# A helical minibinder against BMI-1-A

The binder covers a surface of Polycomb complex protein BMI-1-A that is built from short strands, the loops beside them and neighboring helices. The strands and loops mix polar, charged and nonpolar side chains, while the helices expose leucines, prolines and an isoleucine, with charged residues nearby. Every structure here is modelled, and the effect of each mutation on binding is judged from a computed rating of the interface, not from experiment.

Target sequence: MSLLKMPLQQLNPHIMCVLCAGYLVDATTIIECLHSFCRSCIVKYLQSSHHCPVCDAEVHKTKPLLHIRPDRPLQDIVNKLVPGLVYDETQSPPGIRRKDRKRRHCSHR

Starting binder, 66 residues: PPEVEIDDPEEWARWLAKYERLLQIFAPMIRTLRARARRGDRAAARDYREFRRLYRELRRRIEAAQ

Backbone model:
Amino acid sequence: MSLLKMPLQQLNPHIMCVLCAGYLVDATTIIECLHSFCRSCIVKYLQSSHHCPVCDAEVHKTKPLLHIRPDRPLQDIVNKLVPGLVYDETQSPPGIRRKDRKRRHCSHR
Amino acid sequence: PPEVEIDDPEEWARWLAKYERLLQIFAPMIRTLRARARRGDRAAARDYREFRRLYRELRRRIEAAQ
């Protein structure tokens, strides 16, 4: 049993995207309700619904894409916690550029 | 958080509350990493230092915004 697993299990609801069931990639937050999703997931979702997937709050009547923002502090946390993202360099091949690898959990268009 | 262009004070306060909640969730993990680092776990020491830096940066932003 790993002590690190217990804290990660408590964090998962806050660092995962409900739309793809994976960890956040390019974390993007709805400014009205502050729920967060992968950028590609929420951009696609808002093409057919103007409401938050989590709480059903209206994001914006006509232009929901103006009411989402990148959430860099949250993405930094996700990258640190989830091995195999851009910041897992202890076991990663060192020659790979850091920002262009591993979107295993969010492959939606 | 730096470079988040939020100029509405009420919206900014809600973002700060989100990050404060995340910091509270972080605290047990940071304490675990520190304890392992004190026992000589070098990977834990590196992770502790990086998470502590993130934690301090977020906290400083929260305090400066109030």

The binder meets the target with two helices and its N-terminal loop. Each variant carries one mutation in the binder and is compared with the reference, meaning the best design so far, which is initially the starting binder.

1. W15L scores below the reference. In the binder's first helix, W15 lies against target T29, L34, R69 and D71. With leucine, the model cannot place the binder with confidence, so the new contacts are unknown. The smaller side chain probably cannot span the patch that the indole ring covers.

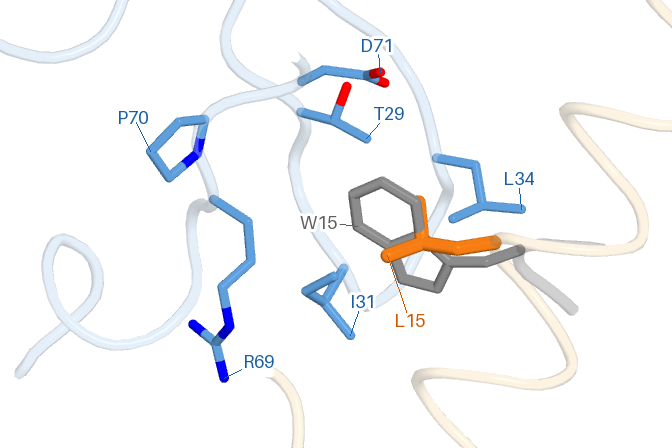
W15L beside target T29, L34, R69 and D71, with the old side chain in gray, the new one in orange and target residues in blue. Each close-up shows one of several predicted models, with close polar atoms joined by dashes; the description keeps to bonds found in a majority of the models.

2. L58M leaves predicted binding essentially unchanged. Leucine and methionine both rest on target P73 from the second helix, and the variant adds a contact between binder E3 and target R72. One flexible nonpolar side chain seems to stand in for the other, and the reference keeps L58.

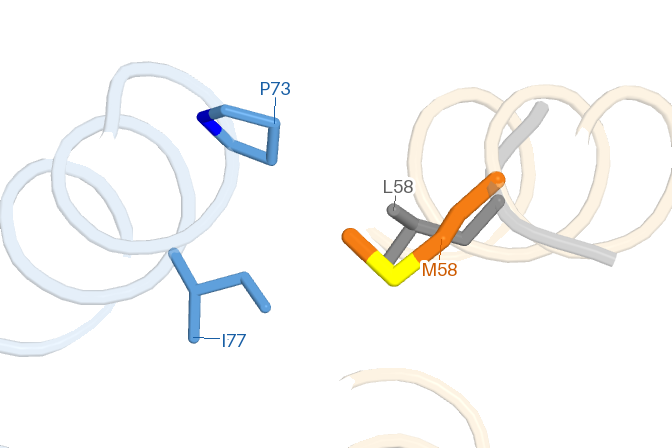
L58M with target P73 and I77.

3. With E50L, predicted binding is greatly improved. The glutamate in the second helix lies against target K80 and forms a salt bridge with it, whereas the leucine packs against target L81. The binder also shifts: its M29 leaves target P7, its M29 and F51 reach target L8, and its R14 meets target L34. Burying nonpolar surface may be worth more here than an exposed ion pair, though the shift could account for part of the gain. E50L is carried forward.

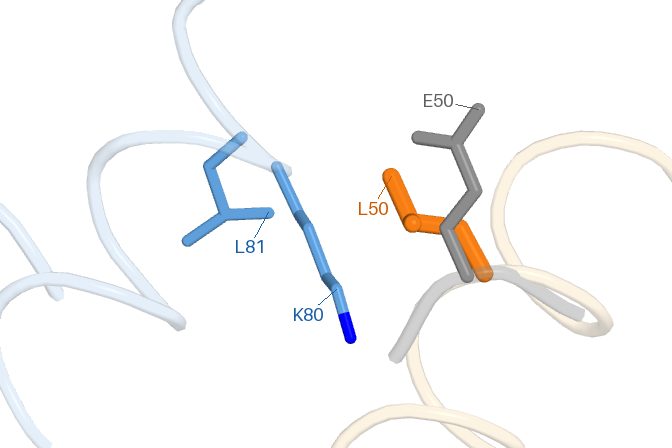
E50L near target K80 and L81, with the old binder laid onto the new pose.

4. Y19I scores far below the new reference. Y19, in the first helix, hydrogen-bonds to target D71 and lies against both D71 and P73. The isoleucine variant yields no reliable pose. Isoleucine has neither the ring's reach nor its hydroxyl, and either loss could matter.

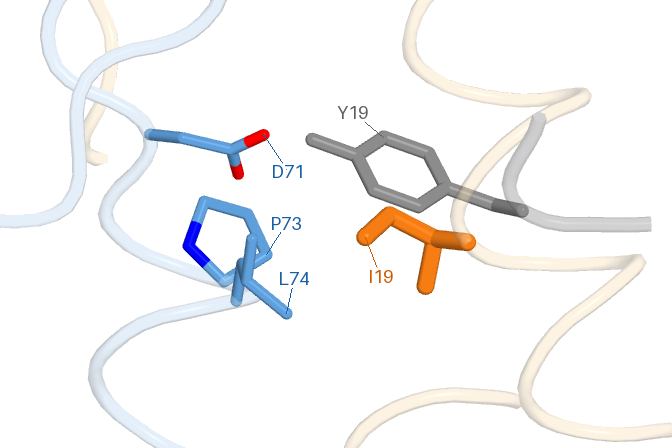
Y19I with target D71, P73 and L74.

5. E3D improves predicted binding. In the binder's N-terminal loop, the glutamate only grazes target P73, while the aspartate sits against target R72 and forms a salt bridge with it. The charge is the same, so the shorter side chain presumably places it better. E3D joins E50L in the reference.

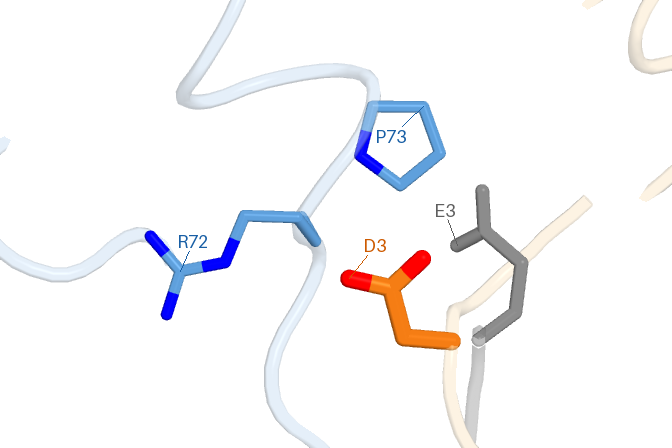
E3D with target R72 and P73.

6. I25T scores about level with the reference. The isoleucine, in the first helix, leans on target H14. Threonine hydrogen-bonds to that histidine instead and touches target Q10. It retains a branched shape and a methyl group, and its polar contact may offset the lost bulk. The mutation is not kept.

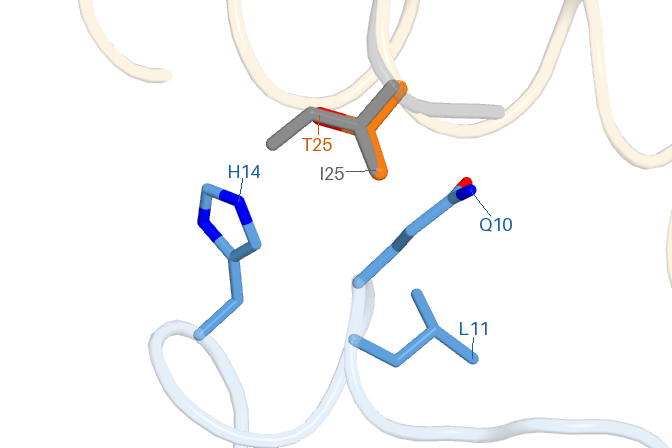
I25T among target Q10, L11 and H14.

7. R36V makes no real difference to predicted binding. Late in the first helix, the arginine just brushes target M6, and the valine touches target L3 instead. The position appears peripheral, and R36 stays.

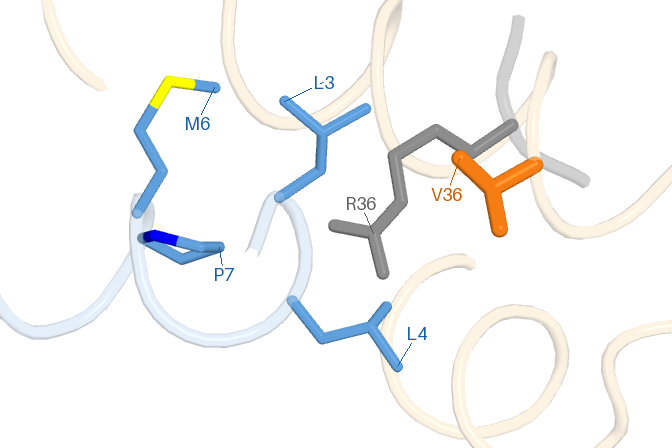
R36V near target L3, L4, M6 and P7.

8. Predicted binding is sharply reduced by W15Y. Tyrosine still contacts target L34 and D71, and even adds a hydrogen bond to D71, but it gives up tryptophan's contacts with target T29 and R69. Packing is also lost between binder R14 and target L34, binder Y19 and target D71, and binder F26 and target I77. Taken with W15L, this suggests that the site needs the full breadth of the indole, which a new hydrogen bond does not replace.

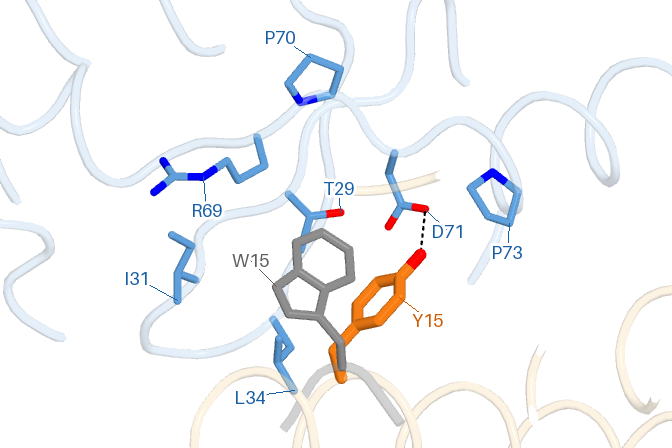
W15Y with target T29, L34, R69 and D71.

9. F26V falls well below the reference. The phenylalanine reaches from the first helix to target L11 and I77, bridging two of the target's helices. Valine makes no lasting contact with the target. It is nonpolar too, but probably too short to fill the space.

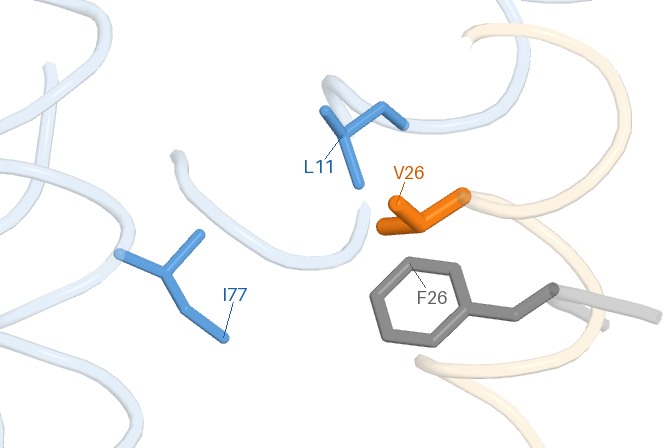
F26V with target L11 and I77.

10. I25S strongly reduces predicted binding. Where isoleucine rests on target H14, serine only skims H14 and L11. Binder M29 gains a contact with target Q10, but binder R14 loses target L34 and binder F26 loses target I77. Since threonine is tolerated, polarity alone is an unlikely cause. The position seems to need at least the bulk of a branched side chain.

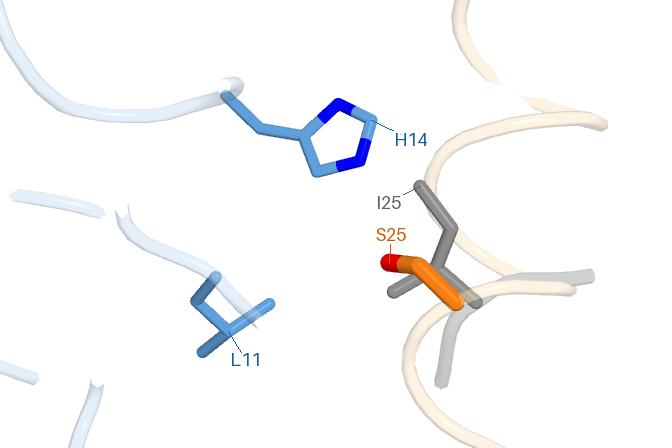
I25S with target L11 and H14.

11. F51I scores above the reference. In the second helix, the phenylalanine contacts target L11 and L81, and the isoleucine contacts target L8 instead. Binder L33 now meets target P7, while binder R53 comes close to target K80, a like charge. A more compact nonpolar residue may let the binder settle against the target's N-terminal helix, outweighing any repulsion. The reference now carries E3D, E50L and F51I.

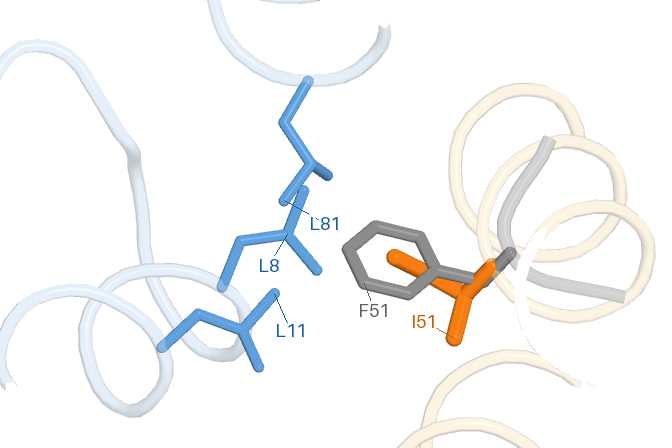
F51I among target L8, L11 and L81.

12. Predicted binding is about the same with E57N. The glutamate, in the second helix, forms a salt bridge with target K80, and the asparagine has no stable partner on the target. Binder R53 also ceases to sit close to K80. Either the salt bridge is worth little or the relief of repulsion balances its loss. E57 is retained.

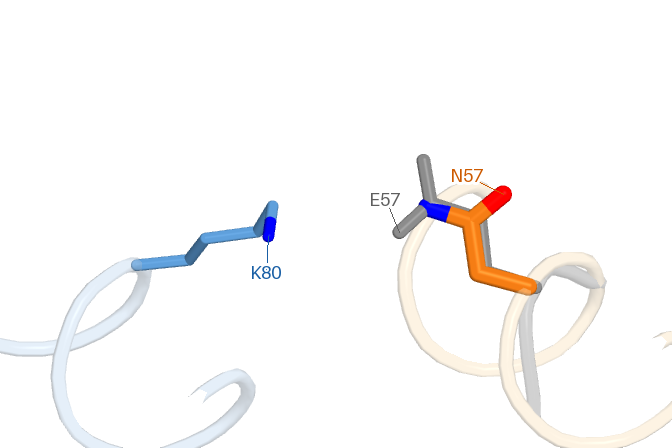
E57N with target K80.

13. Y19E reduces predicted binding. The tyrosine's hydrogen bond to target D71 and its packing against D71 and P73 give way to a negative charge next to the negative D71. Binder K18 also loses its hydrogen bond to the backbone of target L34, and binder R53 is no longer near target K80. Repulsion may contribute, but uncharged isoleucine also scores lower, so the loss of the tyrosine itself is the likely common cause.

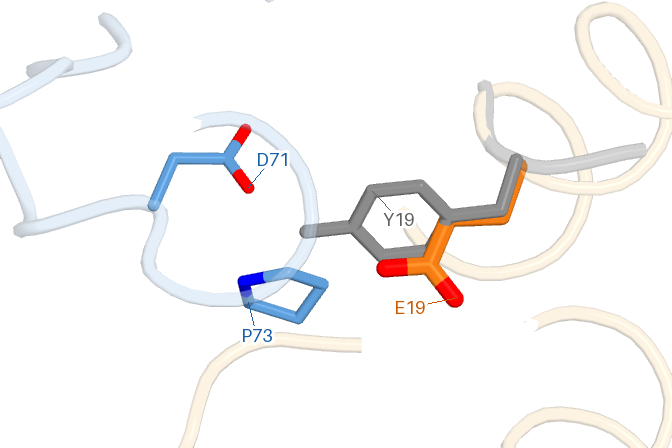
Y19E with target D71 and P73.

14. M29W scores far below the reference. From the first helix, methionine fits against target L8, Q10 and L11. Tryptophan keeps L11 but trades the others for target P7. In the second helix, binder L54 loses target I77 and binder R53 is no longer close to target K80. The rigid ring may be too bulky for a space that a flexible chain can follow.

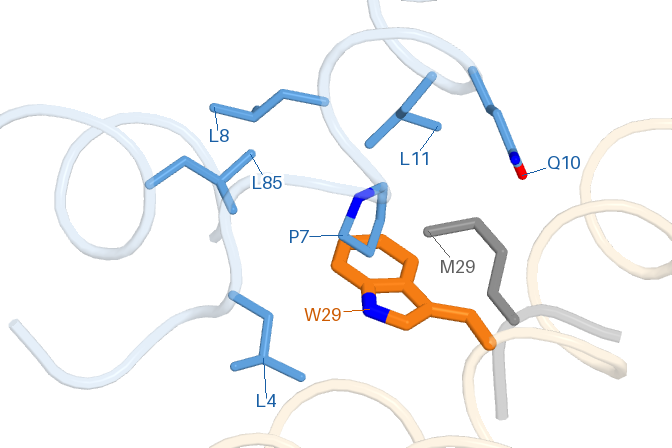
M29W among target P7, L8, Q10 and L11.

15. L33W brings a large drop in predicted binding. The leucine, one turn further along the first helix, rests on target P7, and the tryptophan touches both P7 and L8. The contacts do not explain the drop, although crowding is possible.

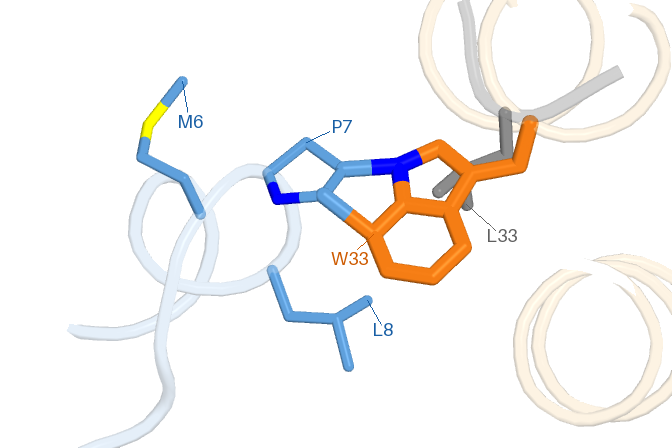
L33W with target M6, P7 and L8.

16. L58I scores below the reference. The leucine now only grazes target I77, and isoleucine packs against it. However, binder F26 loses its own contact with I77, and binder R53 is no longer near target K80. Methionine was tolerated here on an earlier reference, so isoleucine's branching close to the backbone may be what unsettles the helix or the packing around it.

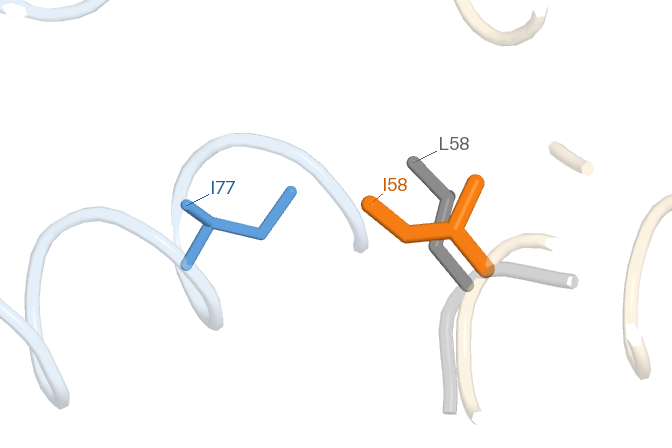
L58I with target I77.

17. With E11P, predicted binding is reduced. Early in the first helix, the glutamate lies against target I31 and forms a salt bridge with target R69. Proline holds no persistent contact, and a new one between binder L58 and target I77 does not make up the difference. The lost interactions are a plausible cause, though proline may also distort the helix.

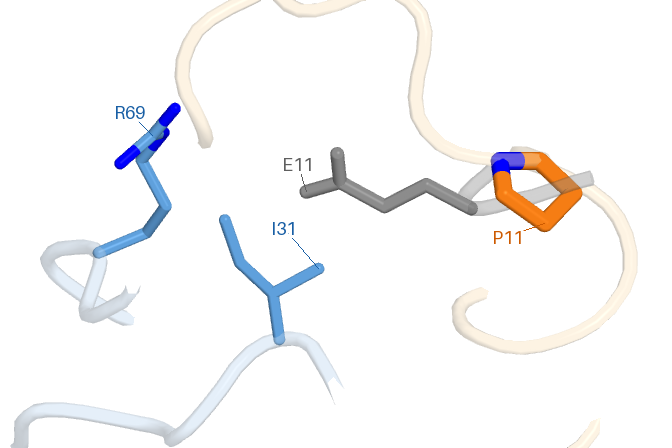
E11P with target I31 and R69.

18. L54R scores much lower than the reference. The leucine in the second helix sits against target I77, K80 and L81. Arginine still touches K80 and L81, but it loses I77 and brings a positive charge next to the lysine. Binder I51 takes over from binder L50 at target L81, and binder R53 is no longer close to K80. A charged group probably suits this largely nonpolar site poorly, especially beside a like charge.

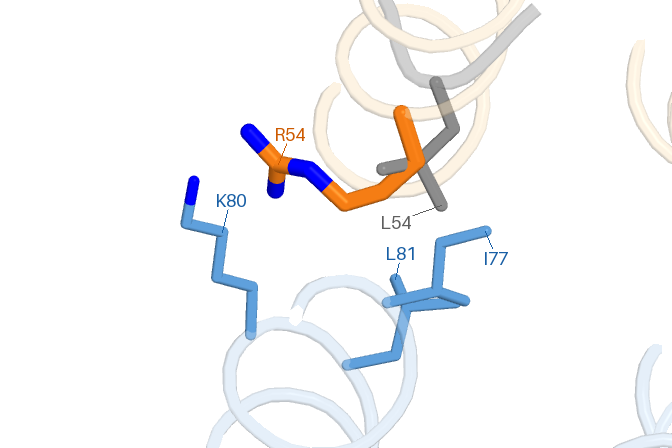
L54R among target I77, K80 and L81.

19. Y19I, now made on the reference that includes E3D and F51I, again reduces predicted binding greatly. Isoleucine keeps none of the tyrosine's contacts with target D71 and P73. Binder W15 moves toward target P73 and loses target T29, L34 and R69, while binder L58 picks up target I77. This suggests that Y19 both contacts the target and helps hold W15 in place.

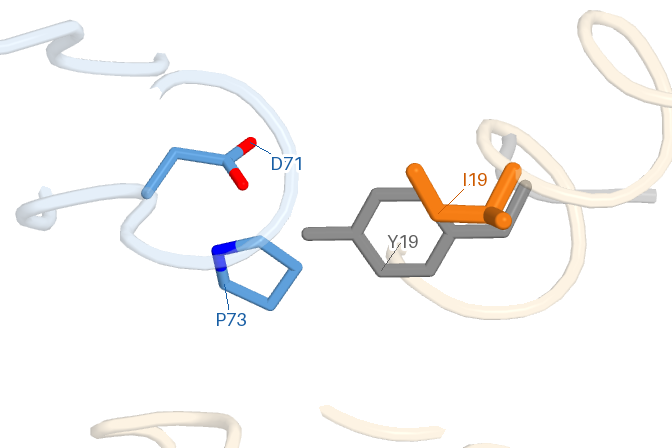
Y19I with target D71 and P73.

The best design combines E3D, E50L and F51I. It scores far above the starting binder, and its interface is modelled with confidence.

Final sequence: PPDVEIDDPEEWARWLAKYERLLQIFAPMIRTLRARARRGDRAAARDYRLIRRLYRELRRRIEAAQ

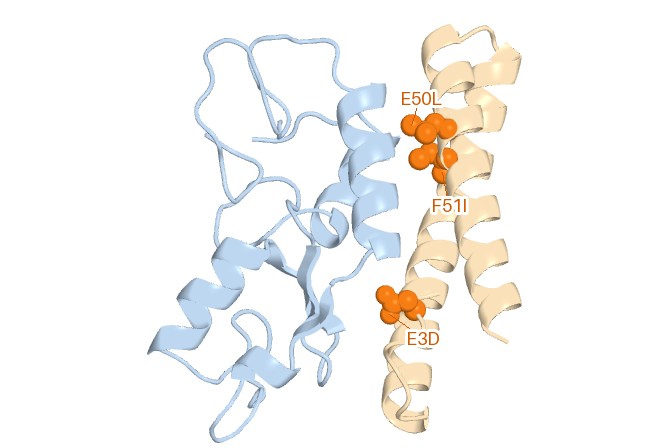
The final complex, with the target in pale blue, the binder in pale orange and the side chains that differ from the start as orange spheres.

## What this target wants from a binder

Around target T29, L34, R69, D71 and P73, the predictions favor tryptophan at binder position 15 and tyrosine at 19. Every replacement tried for either scores lower. Glutamate at 11, paired with target R69, is preferred to proline. Binder K18 hydrogen-bonds to target T29, S36 and the L34 backbone and pairs with target D71, though its contribution is untested. Aspartate is favored over glutamate at 3, but its salt bridge to target R72 is not among the contacts seen in the final model.

On the target's helices, the predictions favor nonpolar side chains of the appropriate size. Binder position 26 prefers phenylalanine, which reaches target L11 and I77. Leucines at 50 and 54 cover target L81, and isoleucine at 51, methionine at 29 and leucine at 33 fit along target P7, L8 and L11. Position 25 accepts isoleucine or threonine against target H14, and position 58 accepts leucine or methionine. Positions 36 and 57 tolerate the mutations tried, and neither salt bridge to target K80 appears essential.

The predictions disfavor shrinking the aromatic residues at 15, 19 and 26, as well as serine at 25, tryptophan at 29 or 33, and isoleucine at 58. They also disfavor trading a packed side chain for one that repeats a nearby target charge, as with glutamate at 19 beside D71 or arginine at 54 beside K80.